# Designing a minibinder against ribosome-binding factor A

Our target is ribosome-binding factor A from Hydrogenothermaceae.

Target sequence: MREKSHRMEKVNSMLKKELSEIISEEIALSKDNFITVSFVDTTADLSEAQVFISALKDEEEILEVLNKQSGHIRYVLGKRIRIKKTPKLLFKKDIFELNISL

Starting binder: SEKLIKLFKEKIEFAQKIIESSFISSLYRIFIKIINGDYSLEEIVEEMSKLDKEINKADSKDADILQDILTLAMKLLRIKEQQ

The predicted pose of the binder on its target:
């Protein structure tokens, strides 16, 4: 039971780490801005991963850039990971922001 | 912001019990600067970016937890900057 959930947790954690590095290397930010990958939610068949992003500033513009660059980011990701399939990437606003915006 | 501060403290206290203290100390330092307003925006962002890169470079099994705490610090900074 937990083994299946544990596998997807490991995949999501590995993708979070690799995407954090790729984004920092590929996306130019102004000196007063900061971007984080909050978490990754990957489908069990590895076809798609939703990548939740938070930024200090210009979050919507950053999401637009990331989604326009998603093919390139996926290509770079595929060279770095050792899983059966490199998922398509969809960058979305961090859901924790919704929980915190009381 | 009280909710974010509480979450930060809970996460970092948990992390202290299981993780190497050098990253924890850096996260606390960033947090204190943000709370006290003792920062310039570019300097604190540079500190956060540098720490993020160091956490990733260490390739630690604990990187997710440390980066979650850093994300909470960024969210607190965002609120502080909006007043």
């Amino acid at each position: 039971m937990r083994e299946k959930s544990h596998r997807m947790e490991k995949v999501n954690s590995m993708l979070k780490k690799e995407l954090s590095e790729i984004i920092s290397e590929e996306i130019a930010l102004s000196k007063d801005n900061f971007i984080t990958v909050s978490f990754v939610d990957t489908t069990a068949d590895l076809s798609e991963a939703q990548v939740f992003i938070s930024a200090l500033k210009d979050e919507e513009e950053i999401l637009e850039v990331l989604n326009k660059q998603s093919g390139h980011i996926r290509y770079v990701l595929g060279k770095r990971i050792r899983i059966k399939k490199t998922p398509k990437l969809l960058f979305k606003k961090d859901i924790f922001e919704l929980n915190i915006s009381l | 912001s009280e909710k974010l501060i509480k979450l930060f403290k809970e996460k970092i206290e948990f992390a202290q019990k299981i993780i190497e203290s050098s990253f924890i100390s850096s996260l606390y330092r960033i947090f204190i600067k943000i709370i006290n307003g003792d920062y310039s925006l570019e300097e604190i962002v540079e500190e956060m970016s540098k720490l993020d890169k160091e956490i990733n470079k260490a390739d630690s099994k604990d990187a997710d937890i440390l980066q979650d705490i850093l994300t909470l610090a960024m969210k607190l900074l965002r609120i502080k900057e909006q007043q």

Every structure here is a computer model, and every binding outcome is a prediction drawn from those models rather than a measurement.

## Around the target's Phe34 and Leu56

We begin with M48G/M74R. Binder Met48 rests against the target's Phe34, and binder Met74 touches its Phe34, Ser54, Ala55 and Leu56. Predicted affinity falls far below that of the parent, our best design so far. The variant cannot be placed reliably on the target. Removing one greasy side chain and putting a charge in place of another probably spoils this hydrophobic patch, though we cannot divide the blame.

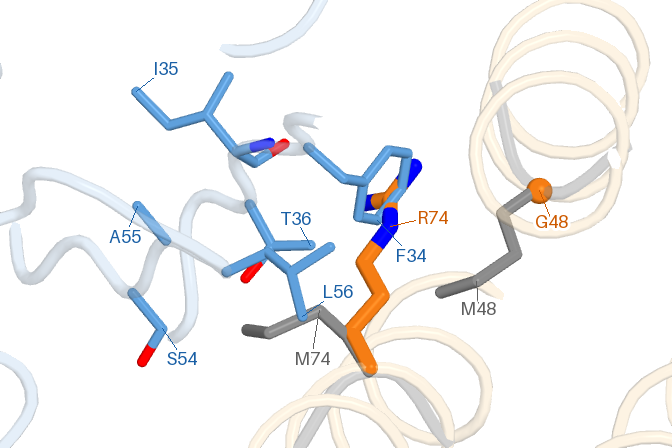
M48G/M74R laid onto the parent's pose near target Phe34 and Leu56, with old side chains gray, new ones orange and target residues blue. In every panel, a dashed line is a polar contact in that particular model; the text follows the consensus of the predictions, so the two can differ.

Round two is K3R/M48P. Binder Lys3 only grazes target Leu102, while Met48, as we saw, meets Phe34. This binder should bind far less avidly than the parent. Again, no dependable complex emerges. Lysine to arginine is mild, so I suspect the proline, which gives up methionine's reach and may disrupt helix 3.

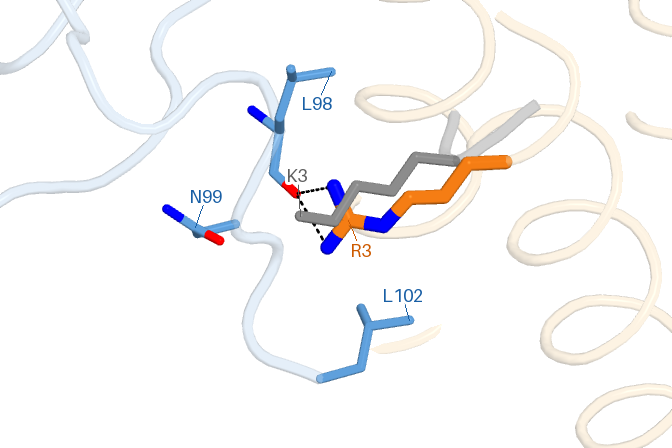
K3R near target Leu98, Asn99 and Leu102.

Next, K3Q/L77A changes that same lysine along with binder Leu77, which leans on target Leu56. Here's the predicted takeaway: binding deteriorates. Gln3 makes no lasting contact and Ala77 hardly reaches Leu56. Binder Leu41 moves up against Leu56, but apparently cannot make up for the shorter side chain.

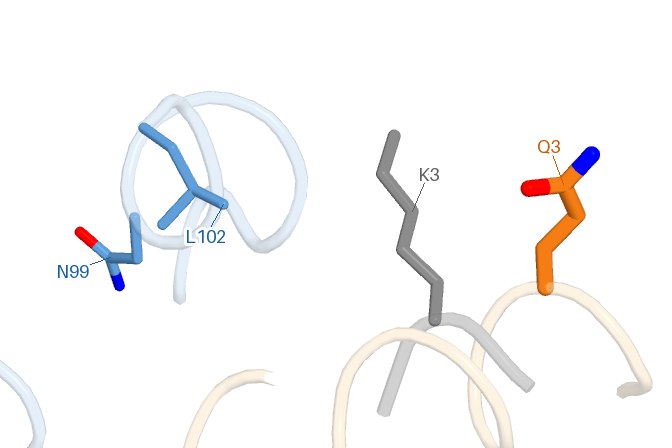
K3Q near target Asn99 and Leu102.

## The target's Lys16 helix and the Leu56 flank

Round four brings S21P/Q67S. Binder Ser21, in helix 2, has no regular target contact, and Gln67, in helix 4, brushes target Lys16. Carrying these, the binder is predicted to bind better, and it becomes the parent. Ser67 hydrogen-bonds to Lys16, and binder Asn56 gains a backbone hydrogen bond to target Lys17. The smaller serine may let the helices settle together, although Pro21, still without a contact, could act through the fold.

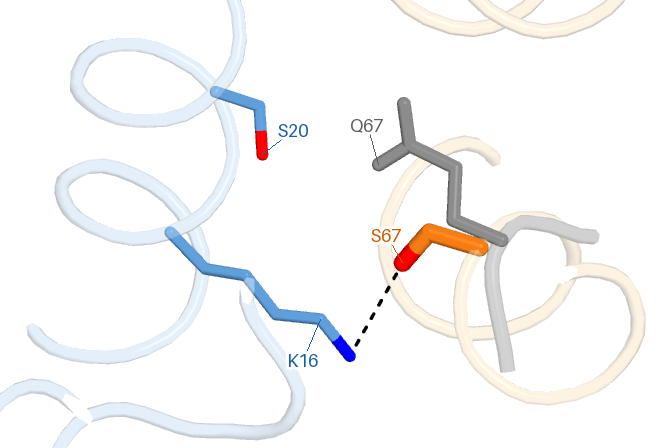
Q67S beside target Lys16 and Ser20.

Now take A63F/R78K. Binder Ala63 touches target Lys17. Binder Arg78 hydrogen-bonds to the backbone of target Ala55, lies against Leu56, and forms salt bridges with Glu59 and Glu97. Computed affinity stands level with the parent's, so we keep the parent. Phe63 spreads across target Lys16, Lys17 and Ser20, but Lys78 drops the Glu97 bridge, and two hydrogen bonds to Lys16 disappear. Gains and losses may cancel.

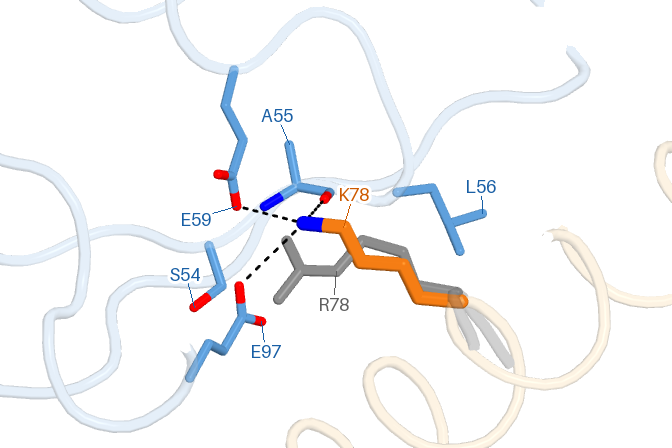
R78K among target Ala55, Leu56, Glu59 and Glu97.

In A63I/L77S, we replace the binder alanine touching target Lys17 and the leucine touching target Leu56. The binder should bind far less avidly than its parent. Ile63 finds no stable partner, Ser77 scarcely meets Leu56, and binder Thr71 loses its hydrogen bond to target Thr36. A small polar side chain seems a poor neighbor for leucine, though the isoleucine may share the cost.

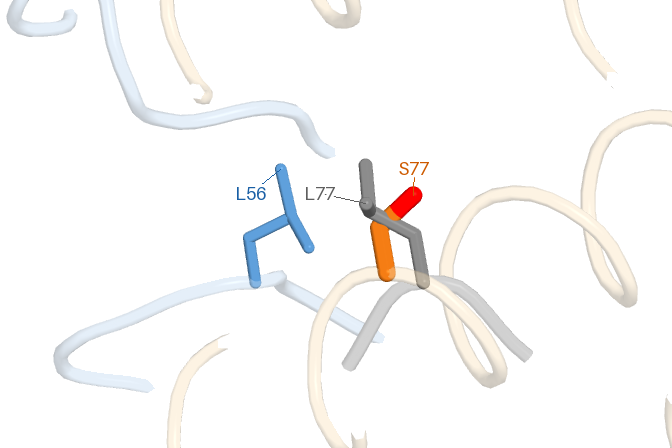
L77S beside target Leu56.

Round seven is N56M/A63F. Binder Asn56 touches target Glu21 and makes that backbone bond to Lys17, which Ala63 also touches. The takeaway from the model is that binding improves, and this is our new parent. Met56 keeps the backbone bond and covers both Ser20 and Glu21, while Phe63 lies over Lys16, Lys17 and Ser20. The Ser67 hydrogen bond goes. Why put greasy residues against a charged helix? Lysine and glutamate have hydrocarbon stems, and covering them plausibly pays off. Neither substitution is tested alone.

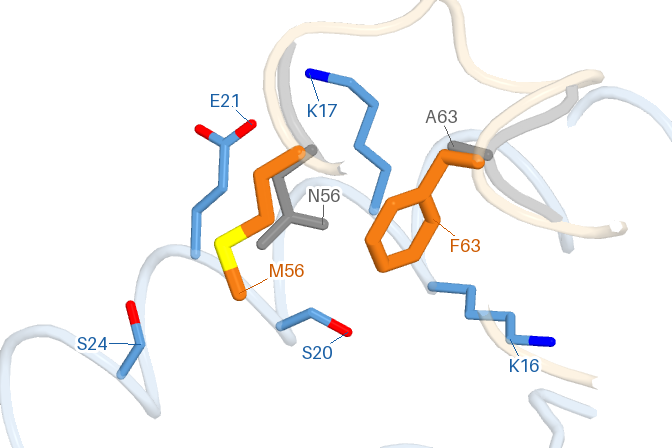
N56M/A63F against target Lys16, Lys17, Ser20 and Glu21.

## Salt bridges along binder helix 4

Consider D68N/R78K. Binder Asp68 forms a salt bridge with target Lys16, and Arg78 bridges target Glu59 and Glu97. Carrying both substitutions, the binder is expected to bind like the parent, which stays. Asn68 still hydrogen-bonds to Lys16, and Lys78 keeps all of arginine's partners except Glu97. Those two lost bridges seem dispensable, perhaps because water competes for exposed charges.

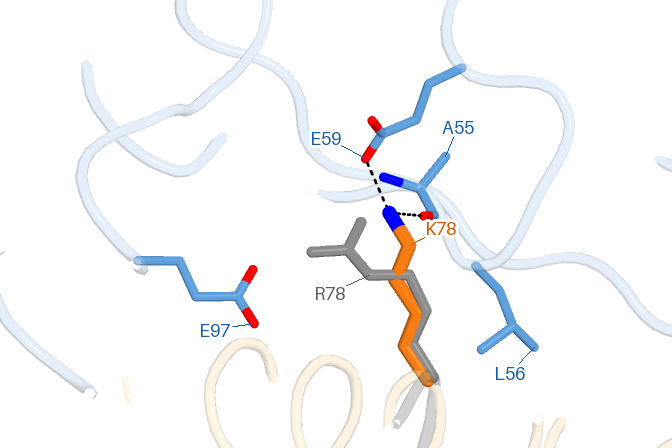
R78K with target Ala55, Leu56, Glu59 and Glu97.

L7A/R78K pairs the same arginine substitution with one at binder Leu7, which has no persistent target contact. Predicted affinity is level with the parent's, and neither is kept. Ala7 also stays clear of the target, and Lys78 again gives up only Glu97. This is our cleanest evidence that lysine can stand in for arginine here.

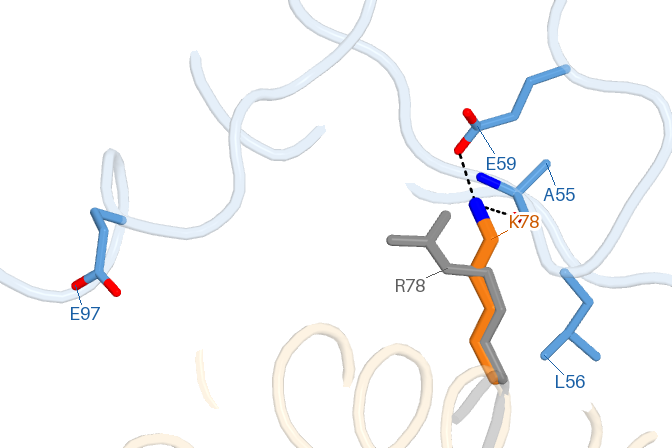
R78K facing target Ala55, Leu56, Glu59 and Glu97.

## The binder's loop and helix 3

Round ten is D59S/S60P. Binder Asp59, in a loop, skims target Lys17, and Ser60, at the start of helix 4, touches target Ser13. This variant should bind about as avidly as the parent, so we leave it behind. Ser59 remains marginal, while Pro60 reaches Ser13, Met14 and Lys17. Proline is often tolerated where a helix begins, but its wider footprint brings no evident gain.

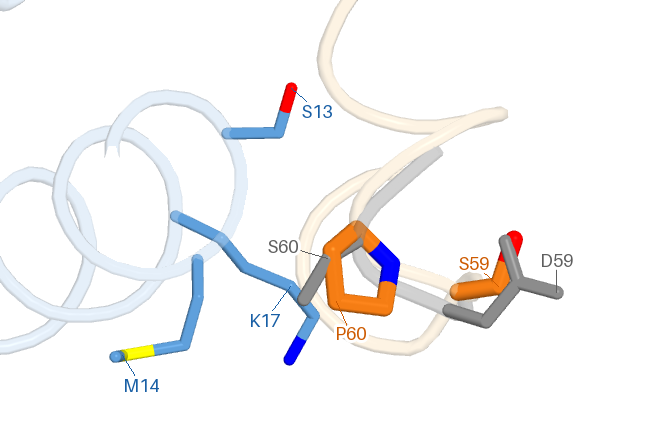
D59S/S60P near target Ser13, Met14 and Lys17.

With S49R/D68N, we change binder Ser49, in slight contact with target Phe34, and Asp68, the partner of target Lys16. Here's the prediction: binding holds steady, and the parent stays. Arg49 lies against Phe34 and hydrogen-bonds to the backbone of target Ser30 and Asn33, while Asn68 again trades a salt bridge for a hydrogen bond. The new bonds may merely repay the cost of ordering a flexible arginine.

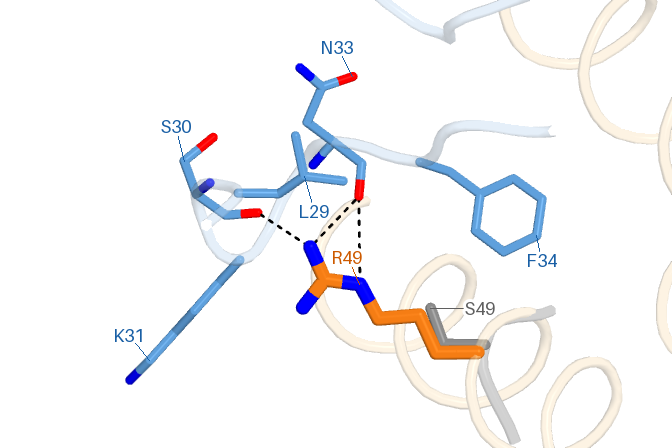
S49R beside target Ser30, Asn33 and Phe34.

## Both faces of the interface

M56N/M74V comes next. Binder Met56 covers target Ser20 and Glu21, and Met74 sits among target Phe34, Ser54, Ala55 and Leu56. With these, the binder is modeled to bind far worse than the parent. Asn56 retains only the backbone bond to Lys17, giving up methionine's coverage. Val74 keeps the same neighbors, so its contacts show no fault, but a short, branched side chain may fill the space less well and suits a helix less. Both could contribute.

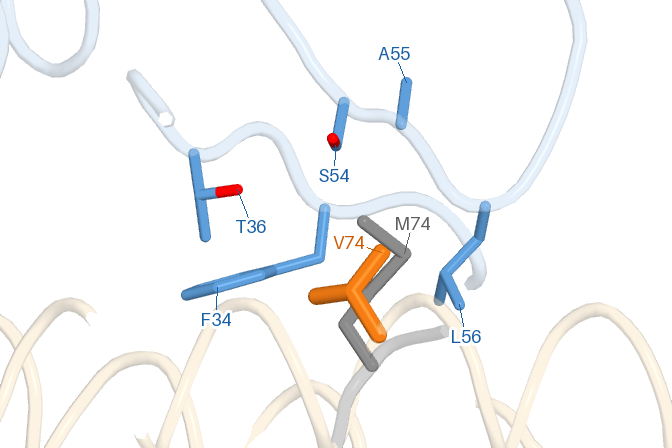
M74V among target Phe34, Ser54, Ala55 and Leu56.

Round thirteen is V45W/R78I. Binder Val45 touches target Asp32, and Arg78 holds its network with target Ala55, Leu56, Glu59 and Glu97. Computed affinity stands far below the parent's. Trp45 adds contact with target Asn33, including a hydrogen bond to its backbone, but binder Leu41 and Glu42 lose their hold on that loop. Ile78 keeps only Leu56. Since lysine is tolerated there, losing the charge and hydrogen bond is a likely cause, though the bulky tryptophan may also push on the loop.

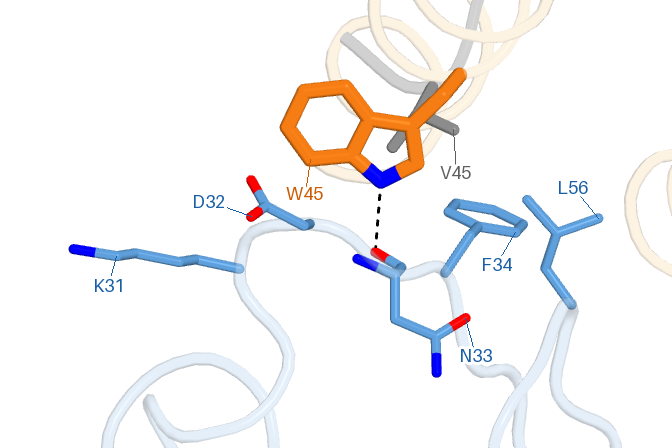
V45W against target Lys31, Asp32, Asn33 and Phe34.

Then we have S60W/L77F, where binder Ser60 touches target Ser13 and Leu77 touches target Leu56. The binder should bind less avidly than the parent. Trp60 spans target Lys10, Ser13, Met14 and Lys17, and Phe77 still meets Leu56, so the contacts don't explain the decline. Together with the alanine and serine variants, it suggests that position 77 prefers leucine's size and shape, though each came with another substitution.

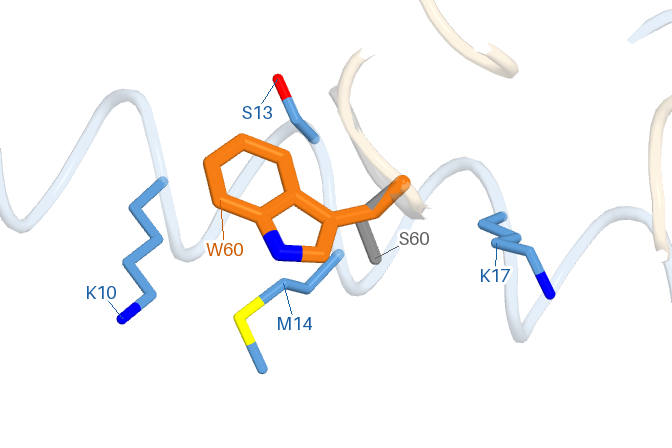
S60W over target Lys10, Ser13, Met14 and Lys17.

## Binder helix 1 and the edges of the site

In L4R/F63M, binder Leu4 has no consistent target contact in the parent, while Phe63 covers target Lys16, Lys17 and Ser20. The predicted takeaway is that binding deteriorates. Arg4 finds no partner either. Met63 shifts to Ser13 and Lys16, and binder Met56 slips off target Glu21. A broad ring probably fits this surface better than methionine or isoleucine, although Arg4 could also unsettle the binder's fold.

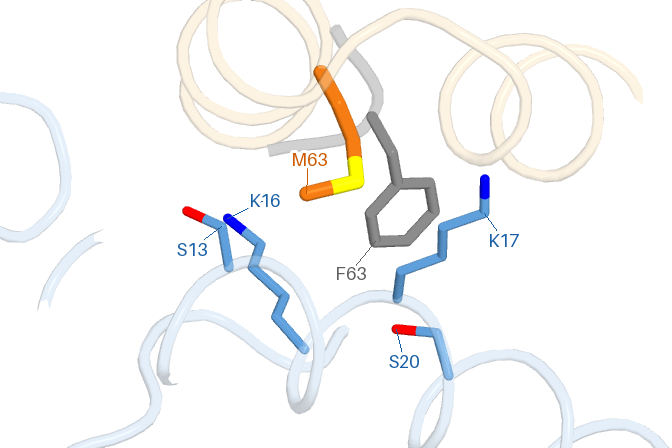
F63M near target Ser13, Lys16, Lys17 and Ser20.

Round sixteen is L4I/E42H, changing that same leucine and binder Glu42, which touches target Lys31. Carrying these, the binder is predicted to bind like the parent, which we keep. Ile4 just brushes target Ile100, and His42 turns to Asp32 and hydrogen-bonds with it. Exchanging one peripheral contact for another seems to matter little.

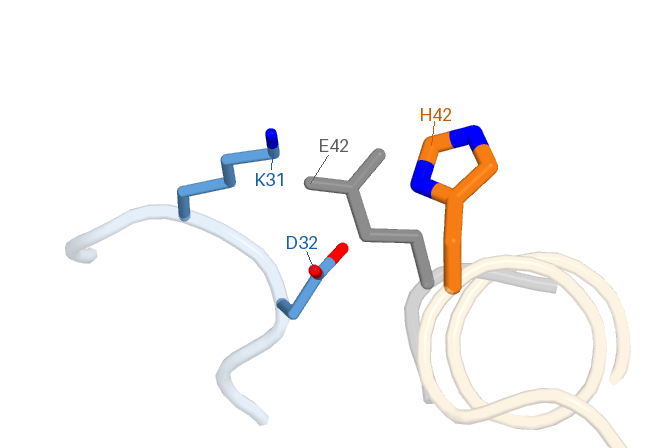
E42H beside target Lys31 and Asp32.

## What this target wants

Our best design is the round-seven parent, carrying S21P/N56M/A63F/Q67S, and it is predicted to bind far better than the starting binder.

Final binder: SEKLIKLFKEKIEFAQKIIEPSFISSLYRIFIKIINGDYSLEEIVEEMSKLDKEIMKADSKDFDILSDILTLAMKLLRIKEQQ

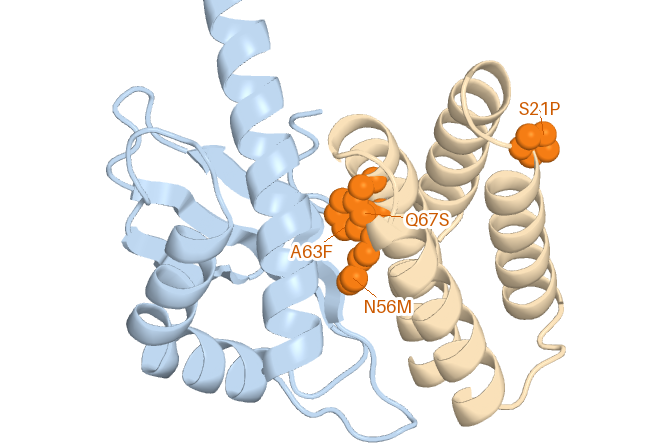
The final complex, with the target pale blue, the binder pale orange and side chains that differ from the start as orange spheres.

The predictions favor, first, a well-filled hydrophobic patch around target Phe34 and Leu56. Keep methionine at binder positions 48 and 74 and leucine at 77, with Leu70 alongside. Second, they favor covering the target helix from Lys16 to Glu21 with binder Met56 and Phe63 together, in a design that also carries Pro21 and Ser67.

Around those patches, the models favor a long, positive side chain at binder position 78, either arginine or lysine, reaching target Glu59 and the Ala55 backbone. Binder position 68 can offer target Lys16 either aspartate or asparagine. Binder Asp64, Thr71 and Lys75 add polar contacts with target Ser13 and Lys16, Thr36 and Asp94, respectively, but we have not varied them.

As for what to avoid, the predictions go against glycine or proline at binder position 48, arginine or valine at 74, shrinking or enlarging Leu77, and a hydrophobic residue at 78. All of these come in pairs of substitutions, so the individual blame is inferred. And extra contacts at the rim, from binder positions 45, 49 or 60, bring no predicted gain in the combinations we have seen.